The binder covers a face of the cyanobacterial toxin RelG where strands rich in arginine and lysine, with a few leucines and glutamates among them, lie beside a polar loop. All structures and effects on binding described here are computed, not measured, and may be mistaken.

Target sequence: MDYSIKISKSVQKQIDNLPNPIKSRILEKIKDLSIEPRPSGVVELKNSDYEYRLPVGDYRVRYEIDDPKQAILILQCKHRKDVYR

Starting binder: DALNAEVGREGRRLVAEGRAAIVRARRLPAEDAHQLLLDRDEAYQDFYRDLVDPNFARLSPAVRRLIAREVDPAFFRVKPLVKAYRREIRELQ

A model of the two together, with the target as the first chain:
Amino acid sequence: MDYSIKISKSVQKQIDNLPNPIKSRILEKIKDLSIEPRPSGVVELKNSDYEYRLPVGDYRVRYEIDDPKQAILILQCKHRKDVYR
Amino acid sequence: DALNAEVGREGRRLVAEGRAAIVRARRLPAEDAHQLLLDRDEAYQDFYRDLVDPNFARLSPAVRRLIAREVDPAFFRVKPLVKAYRREIRELQ
Repeated sequence: MDYSIKISKSVQKQIDNLPNPIKSRILEKIKDLSIEPRPSGVVELKNSDYEYRLPVGDYRVRYEIDDPKQAILILQCKHRKDVYR
Repeated sequence: DALNAEVGREGRRLVAEGRAAIVRARRLPAEDAHQLLLDRDEAYQDFYRDLVDPNFARLSPAVRRLIAREVDPAFFRVKPLVKAYRREIRELQ
């Protein structure tokens, strides 16, 4: 069981702008989603069709899962504080 | 009290900012509009999980009405728009 991971240009830029210690951790967590799309600690969002939020330190990775296609789309990667803005 | 004042203030702020964000999103490329509205949805998610849900029994009738009549509808307006922009982005790829 192996989910494909898609990251748009804008989200890749969000990740690229992160400090290296957290950037590497986030990239590792994203890679792990291909094996386990709903890891421990994930939050399913209200009023959503299979959207999830995974905390990684003070950052959040928001993604959607398409189980029939076994595909994951990374939607945002931002500091917890910055999402309110 | 302080809790009800905070929840009321935050709820009204989210409604106003959500409306403004929807207007702004219409003038942006789809990917930027999508990101802007995702930011607004995250603010609603945090409001419900961190402020409303844990404190619901302590909220006044007035604040509960504000949430039901103004915040909930504003929150439910955002998601269809987010999905529409996401679909548009997929079609451009």

The binder meets this face mainly through its second and third helices. Each step mutates the incumbent, the best design so far, and is compared with it. Residues belong to the binder unless marked as the target's.

Step 1 is L38E/R49F, in helix 2. L38 rests against target R62, L75 and Q76, while R49 touches target V43 near the like-charged target R53. Predicted affinity is much lower. F49 reaches target V43, L45 and K46, but E38 retains only target Q76, and Q35 loses its hydrogen bonds to target L75 and Q76. A charge may be ill suited to the partly nonpolar site at 38.

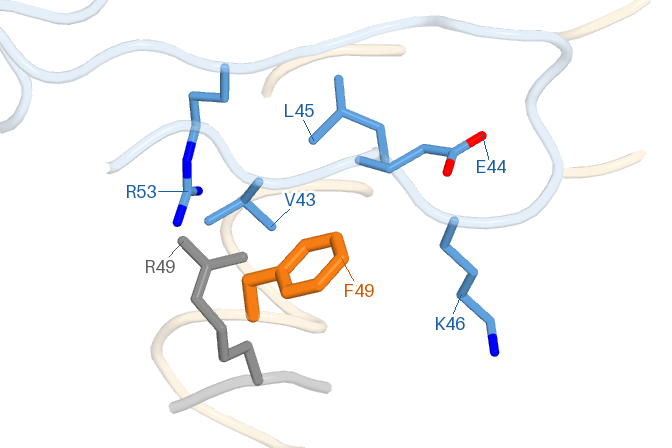
R49F near target V43, L45, K46 and R53, with the old side chain gray, the new one orange and target residues blue. Dashes in these pictures mark polar contacts in a single prediction; the text goes by what most predictions agree on, which may be fewer bonds.

Step 2, D39N/F76D, replaces an aspartate bonded to target Q76 and K78 and a helix 3 phenylalanine lying against target N47. The pair has much lower predicted affinity. N39 keeps both partners but trades the salt bridge for a hydrogen bond. D76 bonds to target N47, while K79 leaves that loop. Either the lost charge pairing or the disturbed loop contacts could be responsible.

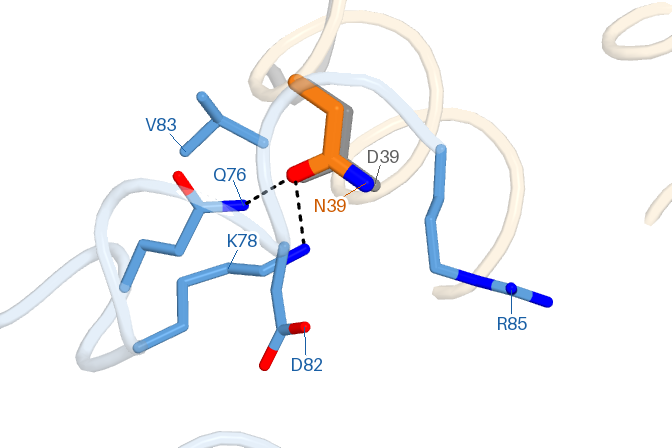
D39N with target Q76, K78 and V83.

Step 3 introduces E42D/D50E in helix 2. E42 forms salt bridges with target R53, R60 and R62, whereas D50 only grazes target Y84. Predicted affinity is higher, and this design becomes the incumbent. D42 still pairs with target R53 and R60, and the longer E50 reaches target R60 and R80. The two acids together may match the arginine cluster better.

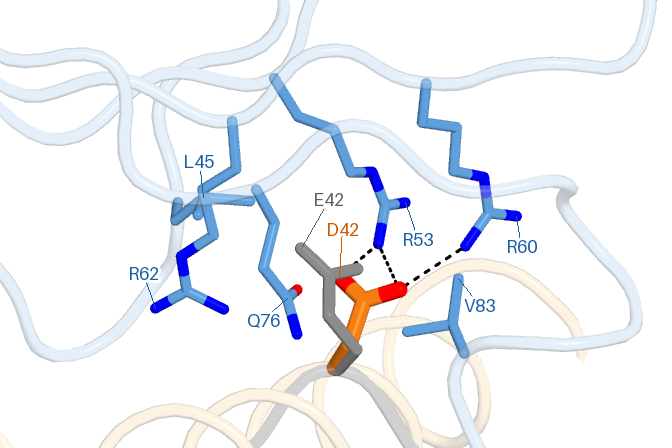
E42D among target R53, R60 and R62.

In step 4, D42Q/E50R replaces those same two arginine-bound acids. The result is a much lower predicted affinity. Q42 hydrogen-bonds to target R62, R50 lies against target Y84, and the salt bridges at both positions vanish, as does that between D46 and target R60. Removing two negative charges and adding a positive one probably suits this basic patch poorly.

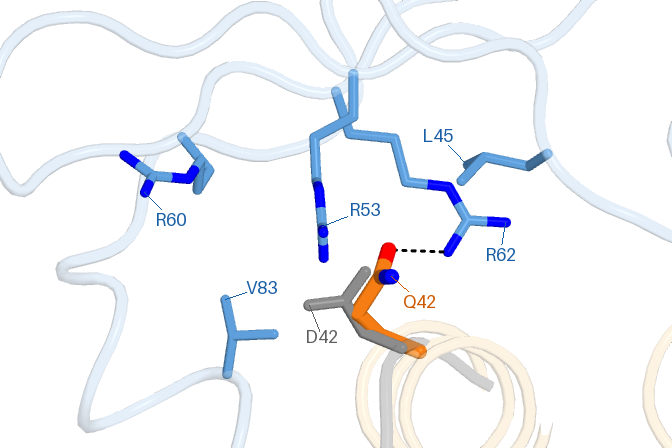
D42Q beside target R53, R60 and R62.

Step 5 tests Q45N/Y48F in helix 2. Q45 lies along target L45 and K46 and bonds to the latter's backbone; Y48 also leans on target K46. Affinity is predicted to be lower. N45 preserves the hydrogen bond without the packing, and F48 hardly reaches the lysine, suggesting a looser fit against the loop.

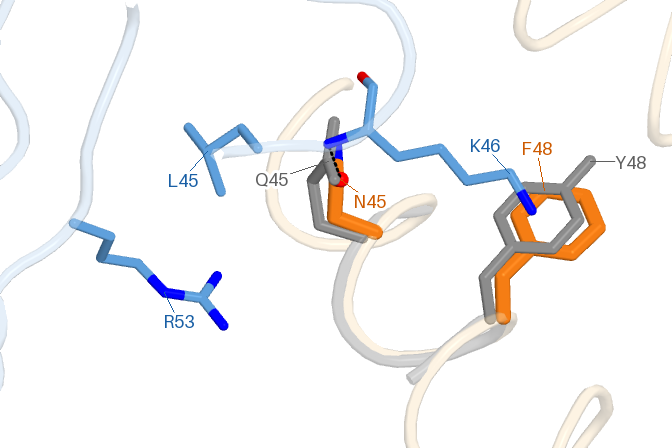
Q45N/Y48F near target L45 and K46.

Step 6, D46Y/Y48W, changes Y48 beside target K46 together with D46, which pairs with target R53 and R60 and touches target Y84. Predicted affinity comes out much lower. The new rings contact target Y84 and K46, respectively, but position 46 loses its salt bridges, and both D42 and E50 disengage from target R60. Aromatic bulk seems a poor exchange for this charge network.

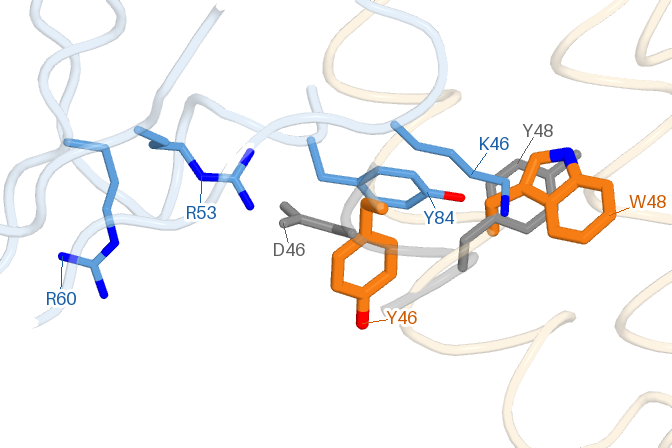
D46Y/Y48W with target K46, R53, R60 and Y84.

Step 7 combines L38T/R90H, altering the leucine that spans target R62, L75 and Q76 and a loop arginine paired with target E64. This variant is much lower in predicted affinity. T38 no longer reaches target L75, and H90 exchanges the salt bridge for contact with target L73. Either loss could matter.

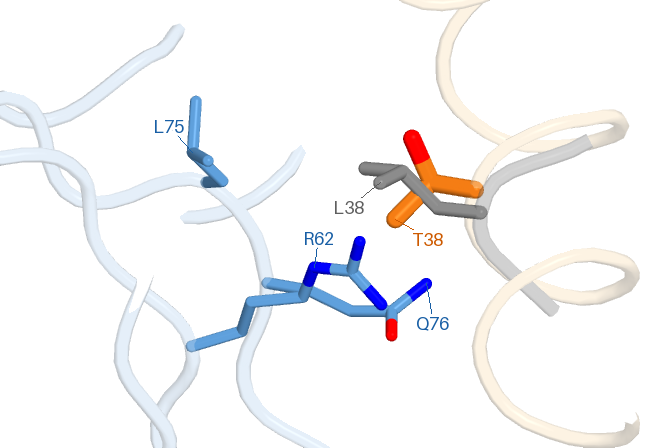
L38T with target R62, L75 and Q76.

Step 8 is F76A alone, removing the ring that rests on target N47. Predicted affinity is essentially unchanged, and the incumbent stays. A76 has no persistent target contact, so the ring apparently contributes little. Its loss alone is therefore unlikely to explain step 2, although an aspartate there could carry its own cost.

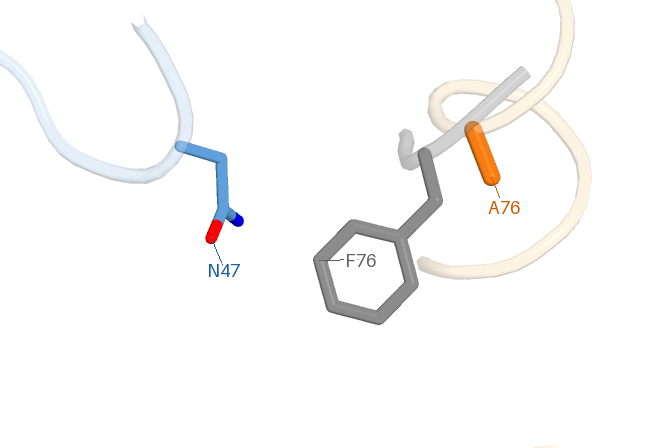
F76A opposite target N47.

Step 9 makes R40H/Q45N. R40, in helix 2, only brushes target V83, Y84 and R85, while Q45 holds target L45 and K46. Lower predicted affinity follows. H40 makes no lasting contact, and N45 keeps target L45 and the backbone bond but packs less against target K46. The resemblance to step 5 suggests that glutamine's extra length helps, though Q45N is never tested alone.

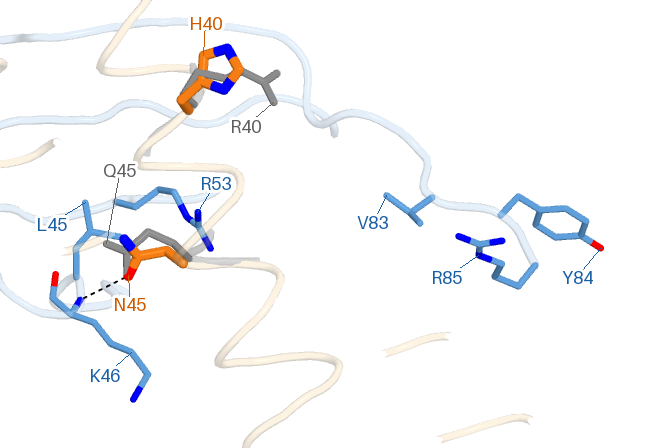
Q45N/R40H with target L45, K46, V83, Y84 and R85.

Step 10 applies E31L/L38I. E31, in helix 2, hydrogen-bonds to target S8 and S10, and L38 occupies its site at target R62, L75 and Q76. The predicted affinity is much lower. L31 touches target S10 but cannot form those bonds, while I38 keeps all three neighbors. The missing bonds are the visible loss, although isoleucine's different branching could also impair the fit.

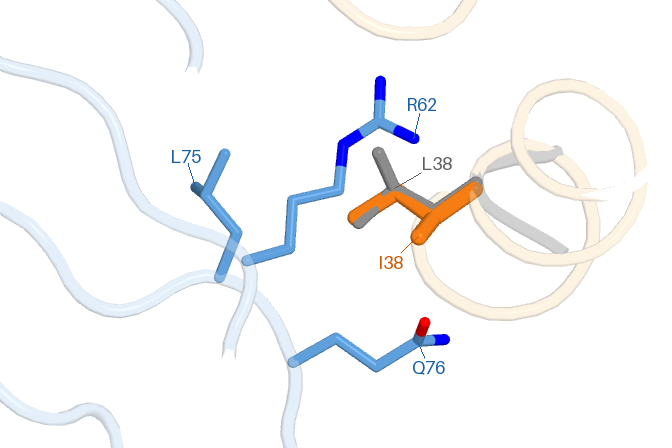
L38I against target R62, L75 and Q76.

Step 11, Q35E, changes a helix 2 glutamine that hydrogen-bonds to target Q14, Q76 and the backbone of L75. This single mutation gives much lower predicted affinity. E35 gains a salt bridge with target K78 but gives up the original bonds. An amide both donates and accepts hydrogen bonds, whereas a carboxylate only accepts, which likely explains why the acid fits poorly even on a basic face.

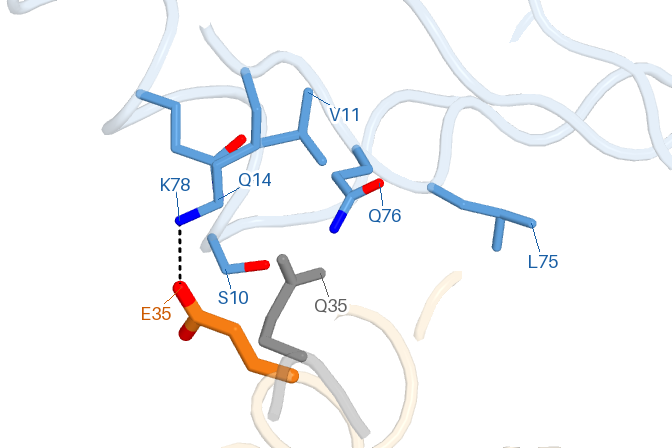
Q35E among target Q14, L75, Q76 and K78.

Step 12 is V82K, at a helix 3 position with no regular target contact. The model predicts higher affinity, and K82 is carried forward. The lysine sits near the like-charged target R62, D41 gains contact with that arginine, and R86 loses contact with target L73. These shifts do not readily explain the gain, though attraction to nearby target E51 may contribute.

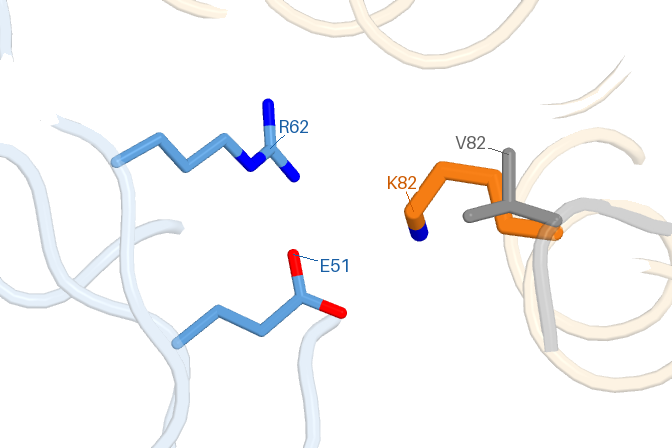
V82K near target E51 and R62.

Step 13 tries Y48D/R86F. Y48 flanks target K46, and R86, in helix 3, pairs with target E51 and E64 while touching target L75. Predicted affinity ends up much lower. D48 forms a salt bridge with target K46 and F86 covers target L73 and L75, but F75 and K79 lose loop contacts. Leaving two target glutamates without their arginine plausibly outweighs the gains.

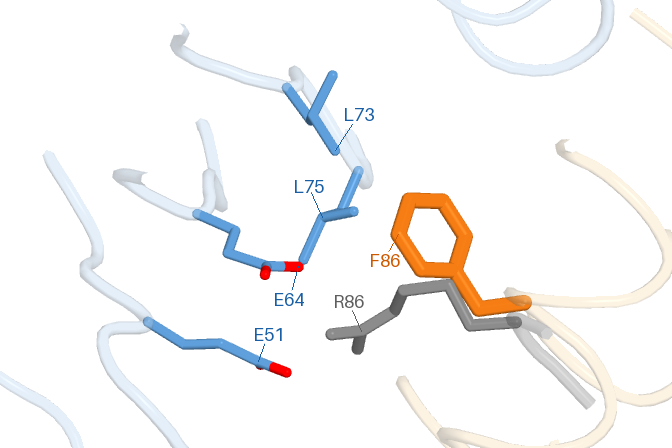
R86F with target E51, E64, L73 and L75.

In step 14, D42I/K79Y replaces the acid bound to target R53 and R60 and a helix 3 lysine that lies along target N47 and S48 and pairs with target D49. Affinity is predicted to be much lower. The binder cannot be placed reliably, so its new contacts are unknown. Removing charge partners from both helices is a possible cause.

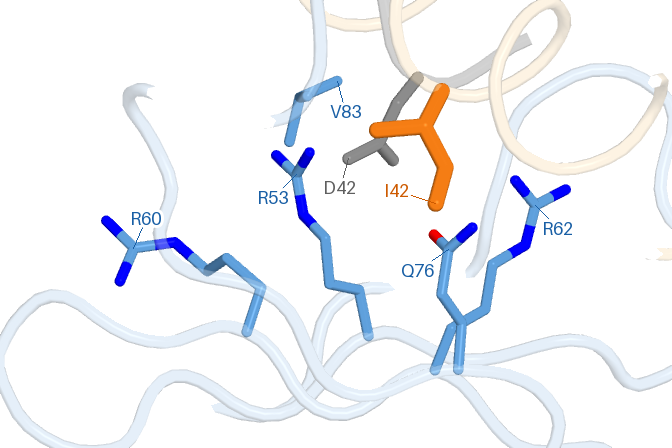
D42I with target R53, R60 and R62.

Step 15 makes E6R/D41S. E6, in helix 1, skims target R85, and D41, in helix 2, forms a salt bridge with target R62. Predicted affinity is higher, so both mutations enter the incumbent. R6 has no stable target contact, and S41 hydrogen-bonds to target R62. Farther away, R90 releases target E64 while E91 engages target K6, S8 and K9. These new contacts may account for the gain, but neither mutation can be credited separately.

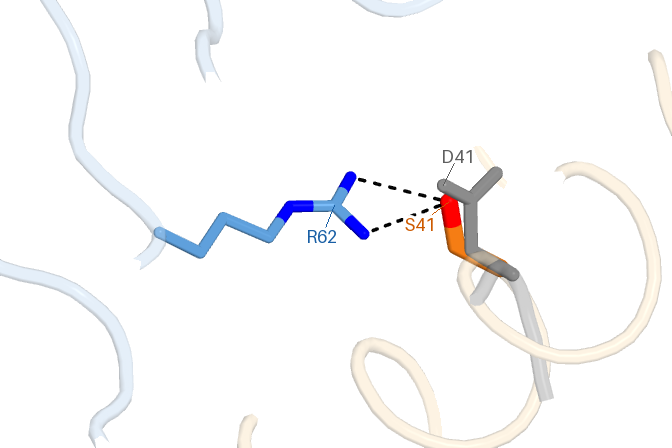
D41S beside target R62.

Step 16, S41E/Q45H, changes the serine bonded to target R62 and the glutamine lying along target L45 and K46. The combination yields much lower predicted affinity. E41 pairs with target R62 but approaches target E51, H45 keeps the packing without the backbone bond, and E91 loses its recent contacts. Repulsion between the glutamates and the lost hydrogen bonds may both contribute.

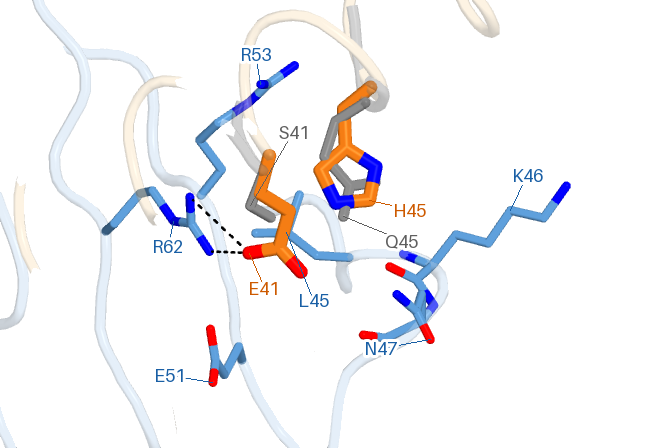
Q45H/S41E with target L45, K46, E51 and R62.

The best design overall comes from step 15 and carries E6R/D41S/E42D/D50E/V82K. Its predicted affinity is much higher than that of the starting binder, and its interface is modelled with confidence. In this complex K82 pairs with target E51, and D42 reaches target R53, R60 and R62.

Final binder: DALNARVGREGRRLVAEGRAAIVRARRLPAEDAHQLLLDRSDAYQDFYRELVDPNFARLSPAVRRLIAREVDPAFFRVKPLKKAYRREIRELQ

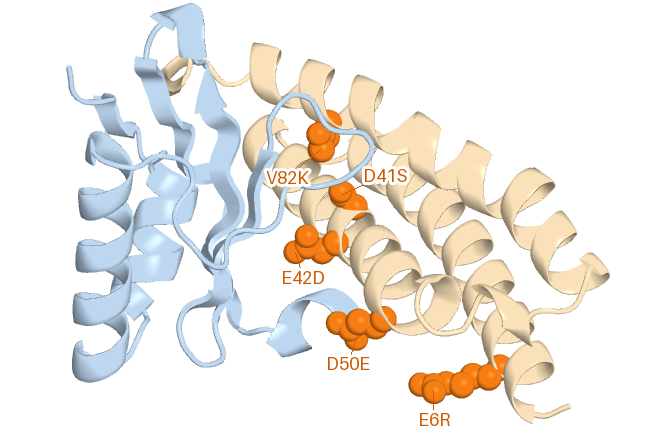
The final complex, with the target pale blue, the binder pale orange and side chains that differ from the start as orange spheres.

The predictions favor a binder that matches this target's charges locally. Helix 2 should offer acids at 39, 42 and 46 to target K78 and the arginine cluster, with aspartate at 42 favored alongside glutamate at 50. Helix 3 should offer bases at 79, 82 and 86 to target D49, E51 and E64. Glutamine at 35 and 45 supplies hydrogen bonds to the target backbone, leucine suits 38, and a small neutral side chain fits 41, whereas the ring at 76 appears dispensable. Only positions 35, 76 and 82 are tested singly, so the other preferences are less certain. The predictions argue against an acid at 35, shortening Q45, and trading the central salt bridges for hydrophobic or aromatic contact.